The target is a fungal cyclin-dependent kinase regulatory subunit, a small protein from a family that partners the kinases driving cell division.

Target sequence: MSDYYEDYDPSNAQQRAAHEASKRRDAEIHRDKIVYSARYNDDTWEYRHVTIPRELVRYVPRDRLMTEMEWRDLGVQQSLGWEHYLVHKPEPHVLLFRREKDYQIKYPNGKPEDNERYNEATRQYR

The site spans strands carrying the target's W45, Y47, H49, V94, L96 and R98, and loops that include Y40, N41, D42, Y85, L86, H88, P90 and E91. The design is a helical minibinder of 79 residues.

Starting binder: SEEERELAKKVIKAMVEVAKDPEKKAELKKKLEEDPEAREAFKEAMELRAKVVEENPDAVSYELTDYSLMLLPIMHNLQ

Here is the predicted structure of the unmutated complex.
């Protein structure tokens, strides 16, 4: 069973490597088409949604949230503290993010765990 | 259908009006907390919106779609 919007067997090492290579190539080609919403809030959270082009949708997991490495590998570029928190199934091309309200005021240098996760997610691009 | 598309545009505009107005957002939150039929109508509205955006990607501006998506956390946080 594919966990993605196209047929793909992640237990097959050759298919997995091809999928990851294709993802990096397509992300590099299409990242300038990614659209970032303005931020919006409730009393607890700051939110943003990010719209990816159709060419990248096949790399979005169908029924789970993405890790920071996964959505950064799609070409999403945003500051520290964001988490993918909701899968909106009718529109898989819309990625929904949230972060602690007033995060940048409370943590001007970011939380240590968020810095570690960012460093891990971006190590291969440095 | 054309009738379904016109209904969806009206629904999207209503969602945008709510998203832009803090008092209307608070009213929507309260209605969704109290009324299962309102929760179901919200889900149907989001599905209708998604269908129209998919069928007519050039016909619906990003600004209009952005504002309506800002309502999703209200429903999500009720859980």
């Amino acid at each position: 069973m594919s966990d993605y919007y196209e047929d793909y067997d992640p237990s097959n090492a050759q298919q997995r490597a091809a999928h990851e290579a294709s993802k990096r190539r397509d992300a590099e080609i299409h990242r300038d088409k990614i659209v970032y919403s303005a931020r919006y809030n409730d009393d607890t959270w700051e939110y943003r949604h990010v719209t990816i082009p159709r060419e990248l949708v096949r790399y979005v997991p169908r029924d789970r949230l993405m890790t920071e490495m996964e959505w950064r590998d799609l070409g999403v570029q945003q500051s520290l503290g964001w988490e993918h928190y909701l899968v909106h199934k009718p529109e898989p091309h819309v990625l929904l993010f949230r972060r602690e309200k007033d995060y940048q005021i409370k943590y001007p240098n970011g939380k240590p765990e968020d810095n570690e996760r960012y460093n891990e997610a971006t190590r291969q691009y440095r | 259908s054309e009738e379904e598309r016109e209904l969806a545009k009206k629904v999207i505009k209503a969602m945008v009006e709510v998203a832009k107005d803090p008092e209307k957002k608070a009213e929507l939150k309260k209605k969704l907390e109290e009324d299962p039929e309102a929760r179901e109508a919200f889900k149907e509205a989001m599905e209708l919106r998604a269908k129209v955006v998919e069928e007519n990607p050039d016909a619906v501006s990003y600004e209009l779609t952005d504002y309506s998506l800002m309502l999703l956390p209200i429903m999500h946080n009720l859980q």

All structures and binding changes here are computed predictions, not experimental observations. Each trial mutates the best binder so far, called the parent sequence, and is compared with it.

Problem: On the binder's fourth helix, D66 hydrogen-bonds to the target's H49, and L72 rests against its H88 and L96. What follows from D to E at position 66 and L to W at position 72?

Solution: Predicted affinity falls sharply, and the binder cannot be placed reliably. Tryptophan may be too bulky, or the longer acid may misplace a hydrogen bond.

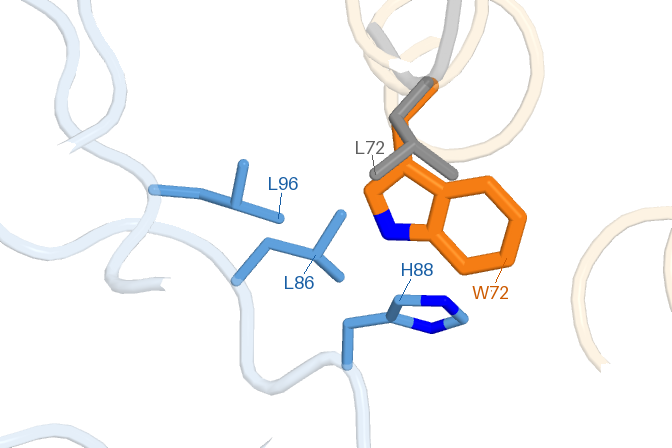
L to W at position 72 near the target's L86, H88 and L96, with the old side chain gray, the new one orange and target residues blue. Each close-up shows one of several predicted models, with close polar atoms joined by dashes; the text follows the consensus of the predictions, so the two can differ.

Problem: The binder's R49, on helix three, forms a salt bridge with the target's E91, while L69, on helix four, lies against the target's H49 and V94. What about R to Y at position 49 with L to Y at position 69?

Solution: This is a far poorer predicted binder, with no dependable pose. Losing the charge pair could matter, but the two mutations cannot be separated here.

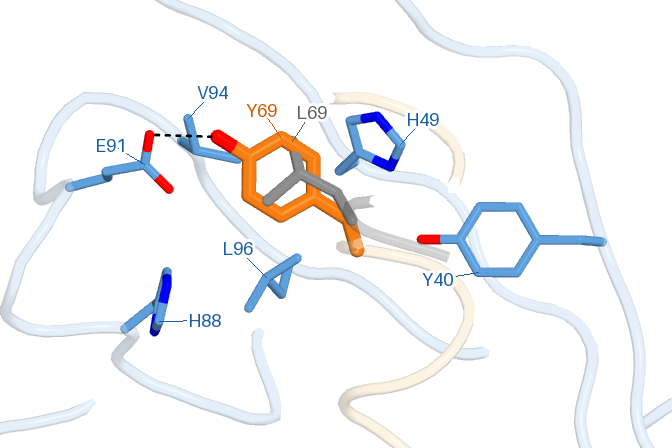
L to Y at position 69, with the target's H49, E91 and V94.

Problem: Neither E23, on the binder's second helix, nor Y62, on its fourth, keeps steady contact with the target. Do E to K at position 23 and Y to E at position 62 matter?

Solution: The pair is predicted to boost binding and joins the parent sequence. K23 makes no lasting contact and E62 only grazes the target's V35, so contacts do not explain the gain.

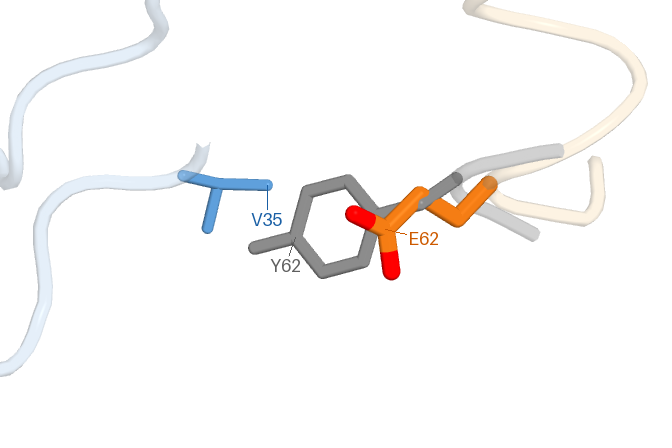
Y to E at position 62, beside the target's V35.

Problem: The binder's K25 (helix two) brushes the target's N41, and M46 (helix three) brushes its H88. How do K to R at position 25 and M to Y at position 46 fare?

Solution: They come out far behind in the prediction. R25 loses its touch, while Y46 presses more fully against H88. Added contact evidently does not ensure a gain, and the cause is unclear.

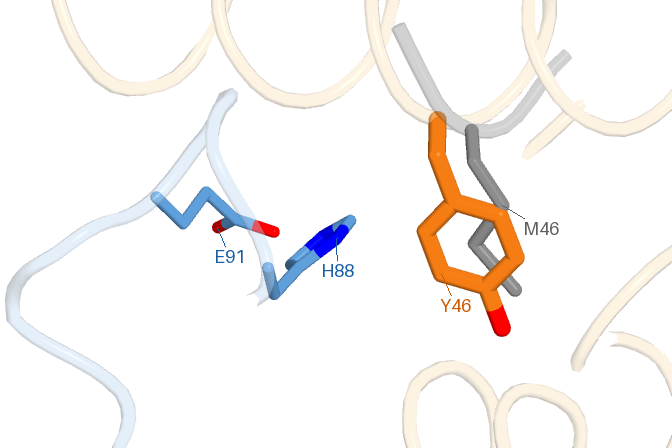
M to Y at position 46, near the target's H88 and E91.

Problem: The binder's L69 meets the target's H49 and V94, and H76, further along helix four, meets its Y85 and L86. What comes of L to F at position 69 with H to A at position 76?

Solution: Predicted affinity holds about level, so the parent sequence stays. F69 additionally reaches H88 and E91, and A76 keeps histidine's neighbours. Both may be tolerated, or a gain may offset a loss.

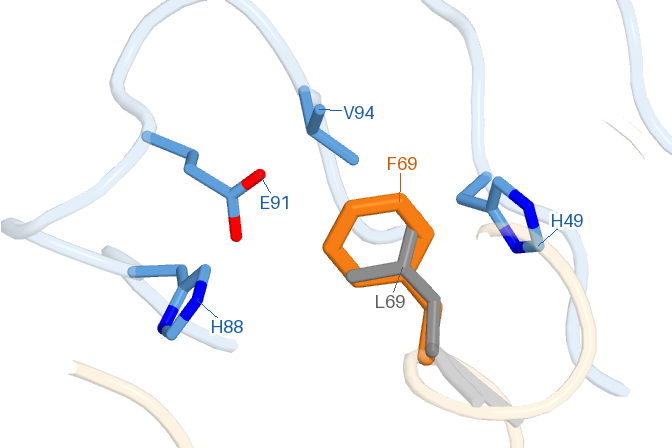
L to F at position 69, among the target's H49, H88, E91 and V94.

Problem: The binder's E62 grazes the target's V35, and L72 sits against its H88 and L96. What happens with E to D at position 62 and L to F at position 72?

Solution: The pair is predicted to destabilize the complex greatly. D62 has no steady partner, and F72 keeps H88 but loses L96. A rigid ring may fit this spot less well than branched leucine.

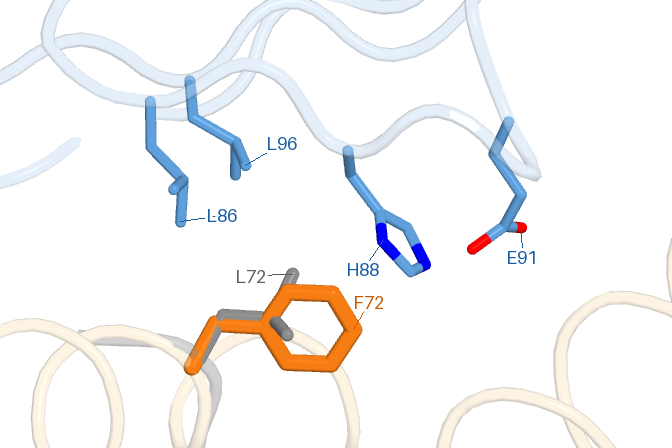
L to F at position 72, with the target's L86, H88 and L96.

Problem: How does L to Q at position 69 fare alone, given that this leucine covers the target's H49 and V94?

Solution: Predicted affinity drops steeply, and no trustworthy pose emerges. A flexible, polar amide is probably a poor cover for this partly hydrophobic patch.

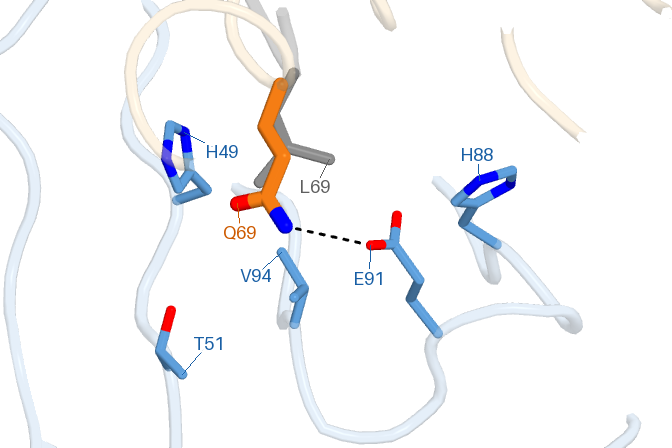
L to Q at position 69, near the target's H49 and V94.

Problem: The binder's T65 has no steady target contact, and L69, a helical turn away, touches the target's H49 and V94. What about T to K at position 65 with L to Y at position 69?

Solution: This is a better predicted binder and becomes the parent sequence. Y69 keeps both neighbours and hydrogen-bonds to the target's E91, while K65 finds no steady partner. The ring and hydroxyl plausibly help, though neither mutation is isolated. The earlier loss with Y69 may therefore reflect its companion mutation at position 49.

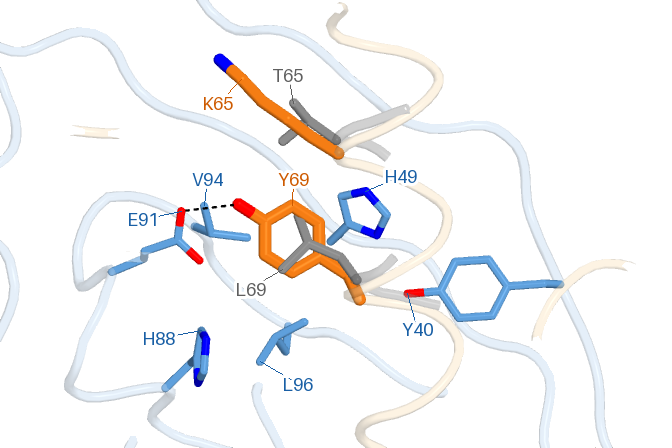
L to Y at position 69 and T to K at position 65, with the target's H49, E91 and V94.

Problem: The binder's P73, within helix four, leans on the target's Y47. What does P to G at position 73 do?

Solution: Predicted affinity rises greatly, and the mutation is carried forward. G73 only skims the target's Y47, Y85 and L86, but the binder's Y69 now reaches L96, M70 reaches Y47, and D66 moves from H49 to Y40. Removing proline's ring probably lets the helix settle differently against the site, even though the salt bridge from the binder's R49 is lost.

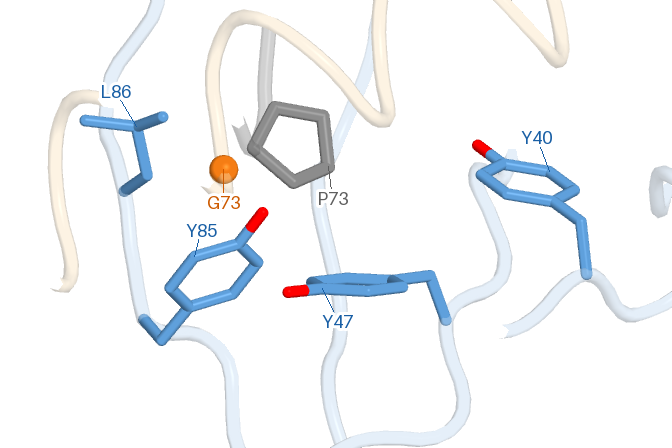
P to G at position 73, facing the target's Y40, Y47, Y85 and L86.

Problem: The binder's Y69 covers the target's H49, V94 and L96 and bonds to E91, while M70 lies against its Y40 and Y47. What follows from Y to Q at position 69 and M to F at position 70?

Solution: The design falls far behind in the prediction and lacks a reliable pose. Glutamine was already costly at position 69, so phenylalanine's share is unknown.

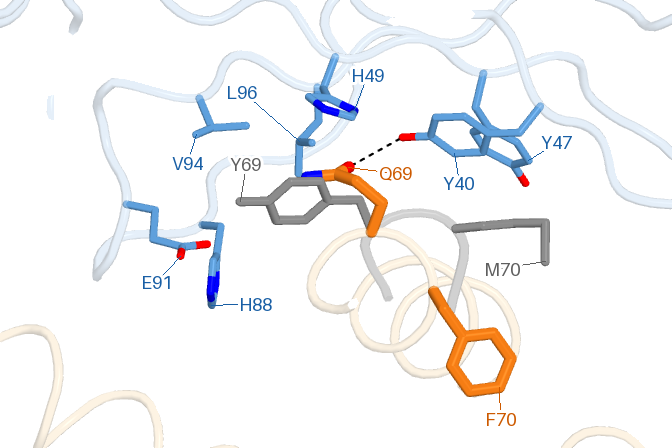
Y to Q at position 69 and M to F at position 70, with the target's Y40, Y47, H49 and V94.

Problem: The binder's A50, on helix three, sits against the target's P90 and E91, and N77, on helix four, hydrogen-bonds to its Y47 and R98. What about A to M at position 50 with N to F at position 77?

Solution: These are predicted to diminish binding severely, leaving the pose uncertain. Methionine may crowd the loop, and phenylalanine cannot make asparagine's hydrogen bonds. Either could be responsible.

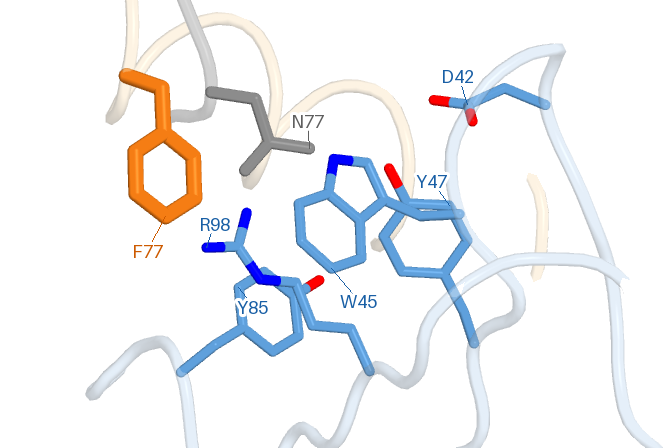
N to F at position 77, near the target's D42, Y47 and R98.

Problem: The binder's M70 rests on the target's Y40 and Y47. How does M to R at position 70 change things?

Solution: Predicted affinity falls a long way. R70 keeps Y40 and hydrogen-bonds to the backbone of the target's N41, but it leaves Y47, and the binder's I74 parts from D42. The tyrosine pair seems to prefer a nonpolar chain to a charged one.

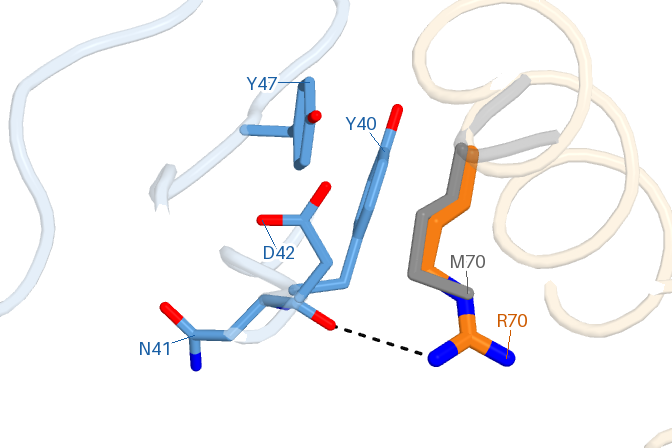
M to R at position 70, with the target's Y40, N41, D42 and Y47.

Problem: The binder's Y69 and M70 together span the target's Y40, Y47, H49, V94 and L96. What results from Y to H at position 69 and M to E at position 70?

Solution: This is a much poorer predicted binder, without a credible placement. Both mutations add polarity, probably weakening the hydrophobic centre of the interface.

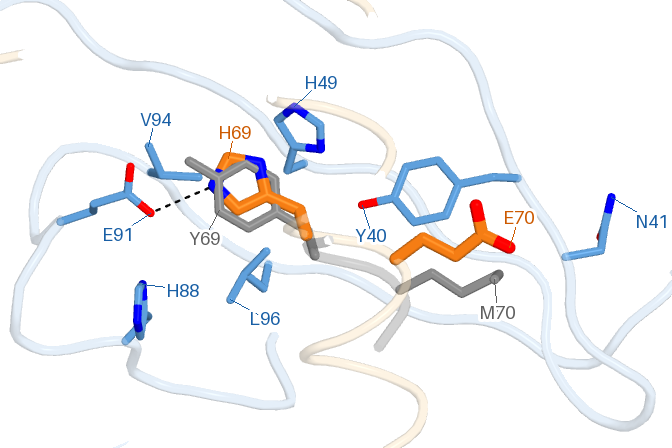
Y to H at position 69 and M to E at position 70, near the target's Y40, H49 and V94.

Problem: The binder's E47, on helix three, touches the target's P90, and E62 now just brushes its H49. What do E to L at position 47 and E to D at position 62 bring?

Solution: Predicted binding is essentially unchanged, and neither is kept. L47 still meets P90, and D62 has no steady contact. These peripheral positions appear tolerant, which points to F72 as the likelier cause of the earlier loss involving D62.

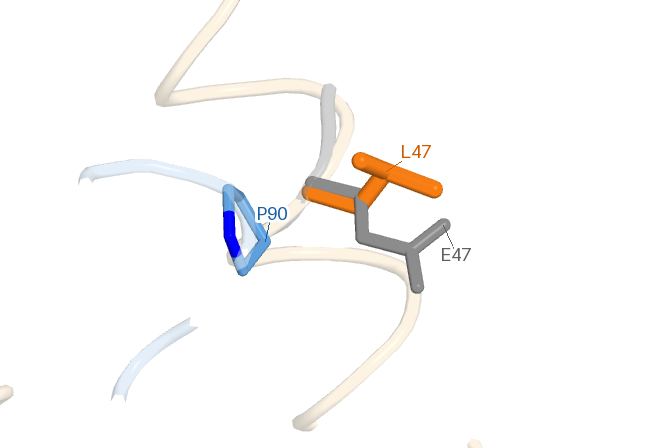
E to L at position 47, beside the target's P90.

Problem: The binder's Y69 lays its ring on the target's H49, V94 and L96 and offers its hydroxyl to E91. What happens with Y to F at position 69?

Solution: The prediction is about even, and tyrosine stays. F69 loses the hydrogen bond but retains the other neighbours and adds H88. The ring seems to matter more than the hydroxyl.

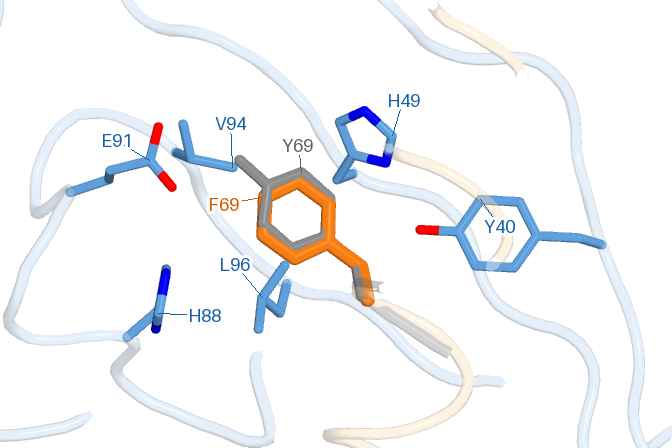
Y to F at position 69, among the target's H49, H88, E91, V94 and L96.

Problem: The binder's K65 now lightly touches the target's H49. Does K to R at position 65 make a difference?

Solution: It is predicted to diminish binding. R65 touches H49 just as lightly, and the binder's M46 gains contact with H88, so the contacts offer no clear reason.

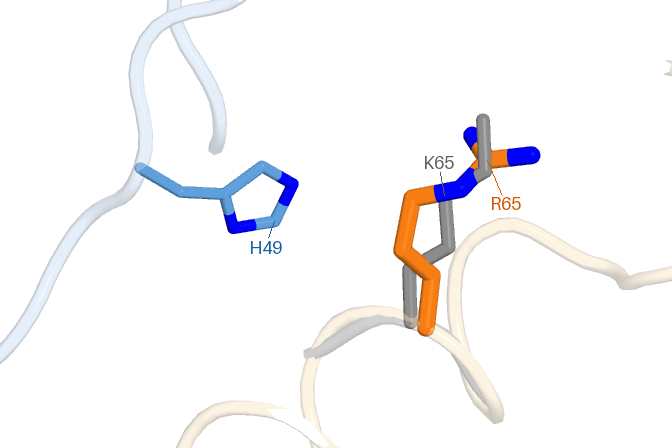
K to R at position 65, beside the target's H49.

Problem: The binder's Y69 engages the target's H49, E91, V94 and L96, and G73 skims its Y47, Y85 and L86. What about Y to M at position 69 with G to P at position 73?

Solution: The pair is predicted to destabilize the complex strongly. M69 keeps the hydrophobic contacts but not the bond to E91. P73 meets Y40 and Y47, while the binder's M70 loses Y47 and its R49 salt bridge returns. Proline likely restores the earlier seating, though methionine may also contribute.

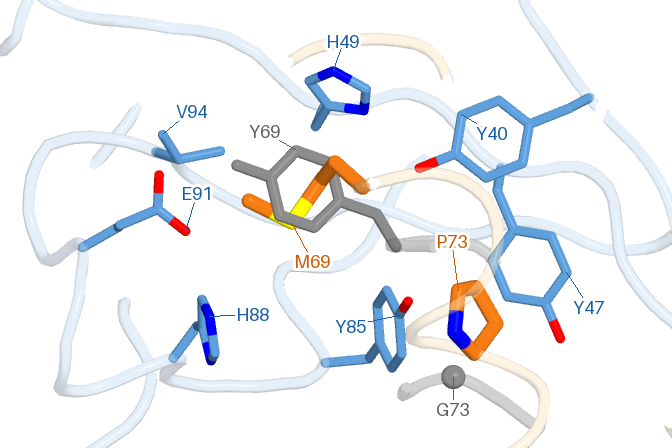
Y to M at position 69 and G to P at position 73, with the target's Y40, Y47, H49 and V94.

Problem: The binder's N77 hydrogen-bonds to the target's Y47 and R98. How does the similarly sized swap N to L at position 77 fare?

Solution: Predicted affinity falls heavily. L77 merely grazes R98, the binder's H76 lets go of Y85, and I74 leaves D42. The amide's hydrogen bonds probably anchor this end of the helix.

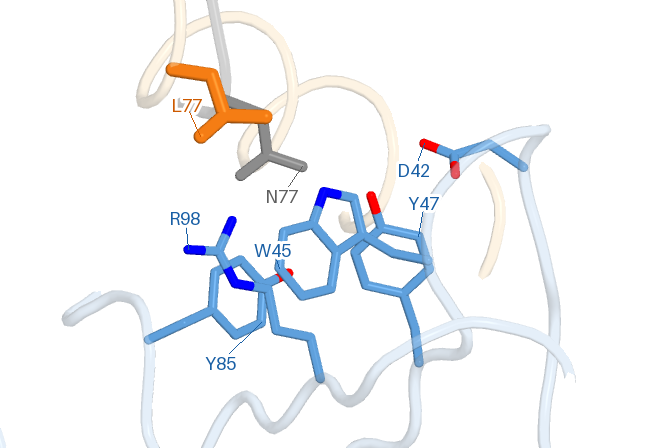
N to L at position 77, near the target's D42, Y47, Y85 and R98.

Problem: The binder's E47 touches the target's P90, and Y69 contacts its H49, E91, V94 and L96. What follows from E to Y at position 47 and Y to Q at position 69?

Solution: The design comes out far behind in the prediction. The new tyrosine still meets P90. Q69 bonds to E91 but misses L96, and the binder's M70 loses the target's Y47. Glutamine is the likelier cause, suggesting that a hydrogen bond cannot replace hydrophobic coverage.

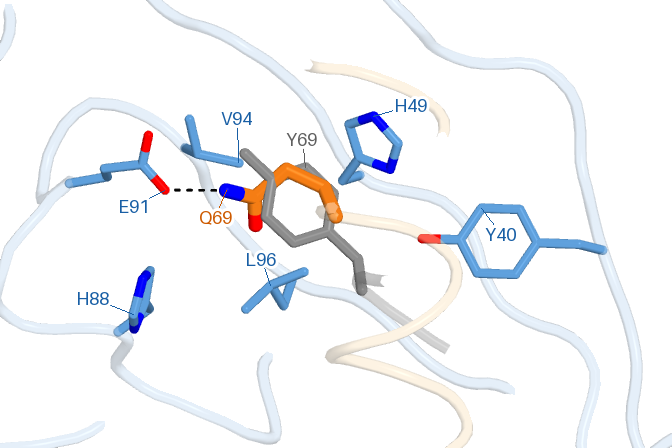
Y to Q at position 69, with the target's H49, E91, V94 and L96.

The best design is the parent sequence that gained G73, a far better predicted binder than the start, with a confidently modelled interface. It carries E to K at position 23, Y to E at position 62, T to K at position 65, L to Y at position 69 and P to G at position 73.

Final binder: SEEERELAKKVIKAMVEVAKDPKKKAELKKKLEEDPEAREAFKEAMELRAKVVEENPDAVSEELKDYSYMLLGIMHNLQ

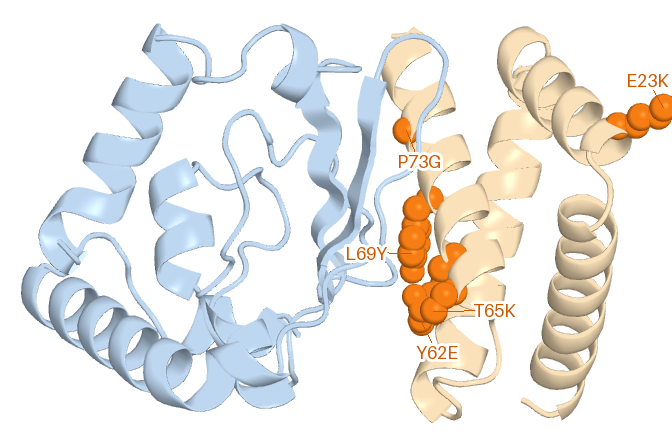
The whole final complex, with the target pale blue, the binder pale orange and side chains that differ from the start as orange spheres.

The predictions favor an interface carried by the binder's fourth helix. They favor tyrosine or phenylalanine at position 69 over the target's H49, V94 and L96, methionine at 70 against its Y40 and Y47, and glycine rather than proline at 73. Asparagine at 77 supplies hydrogen bonds to the target's Y47 and R98, beside the binder's H76, which meets Y85 and L86. Leucine at 72 by the target's H88 and alanine at 50 by its P90 are worth retaining, although larger residues there were tried only in pairs.

The predictions argue against glutamine at binder position 69, charge at 70, hydrophobic replacements at 77 and, less strongly, arginine at 65. They favor close hydrophobic coverage with a polar anchor at the helix end, and an added hydrogen bond or salt bridge does not appear to make up for losing either.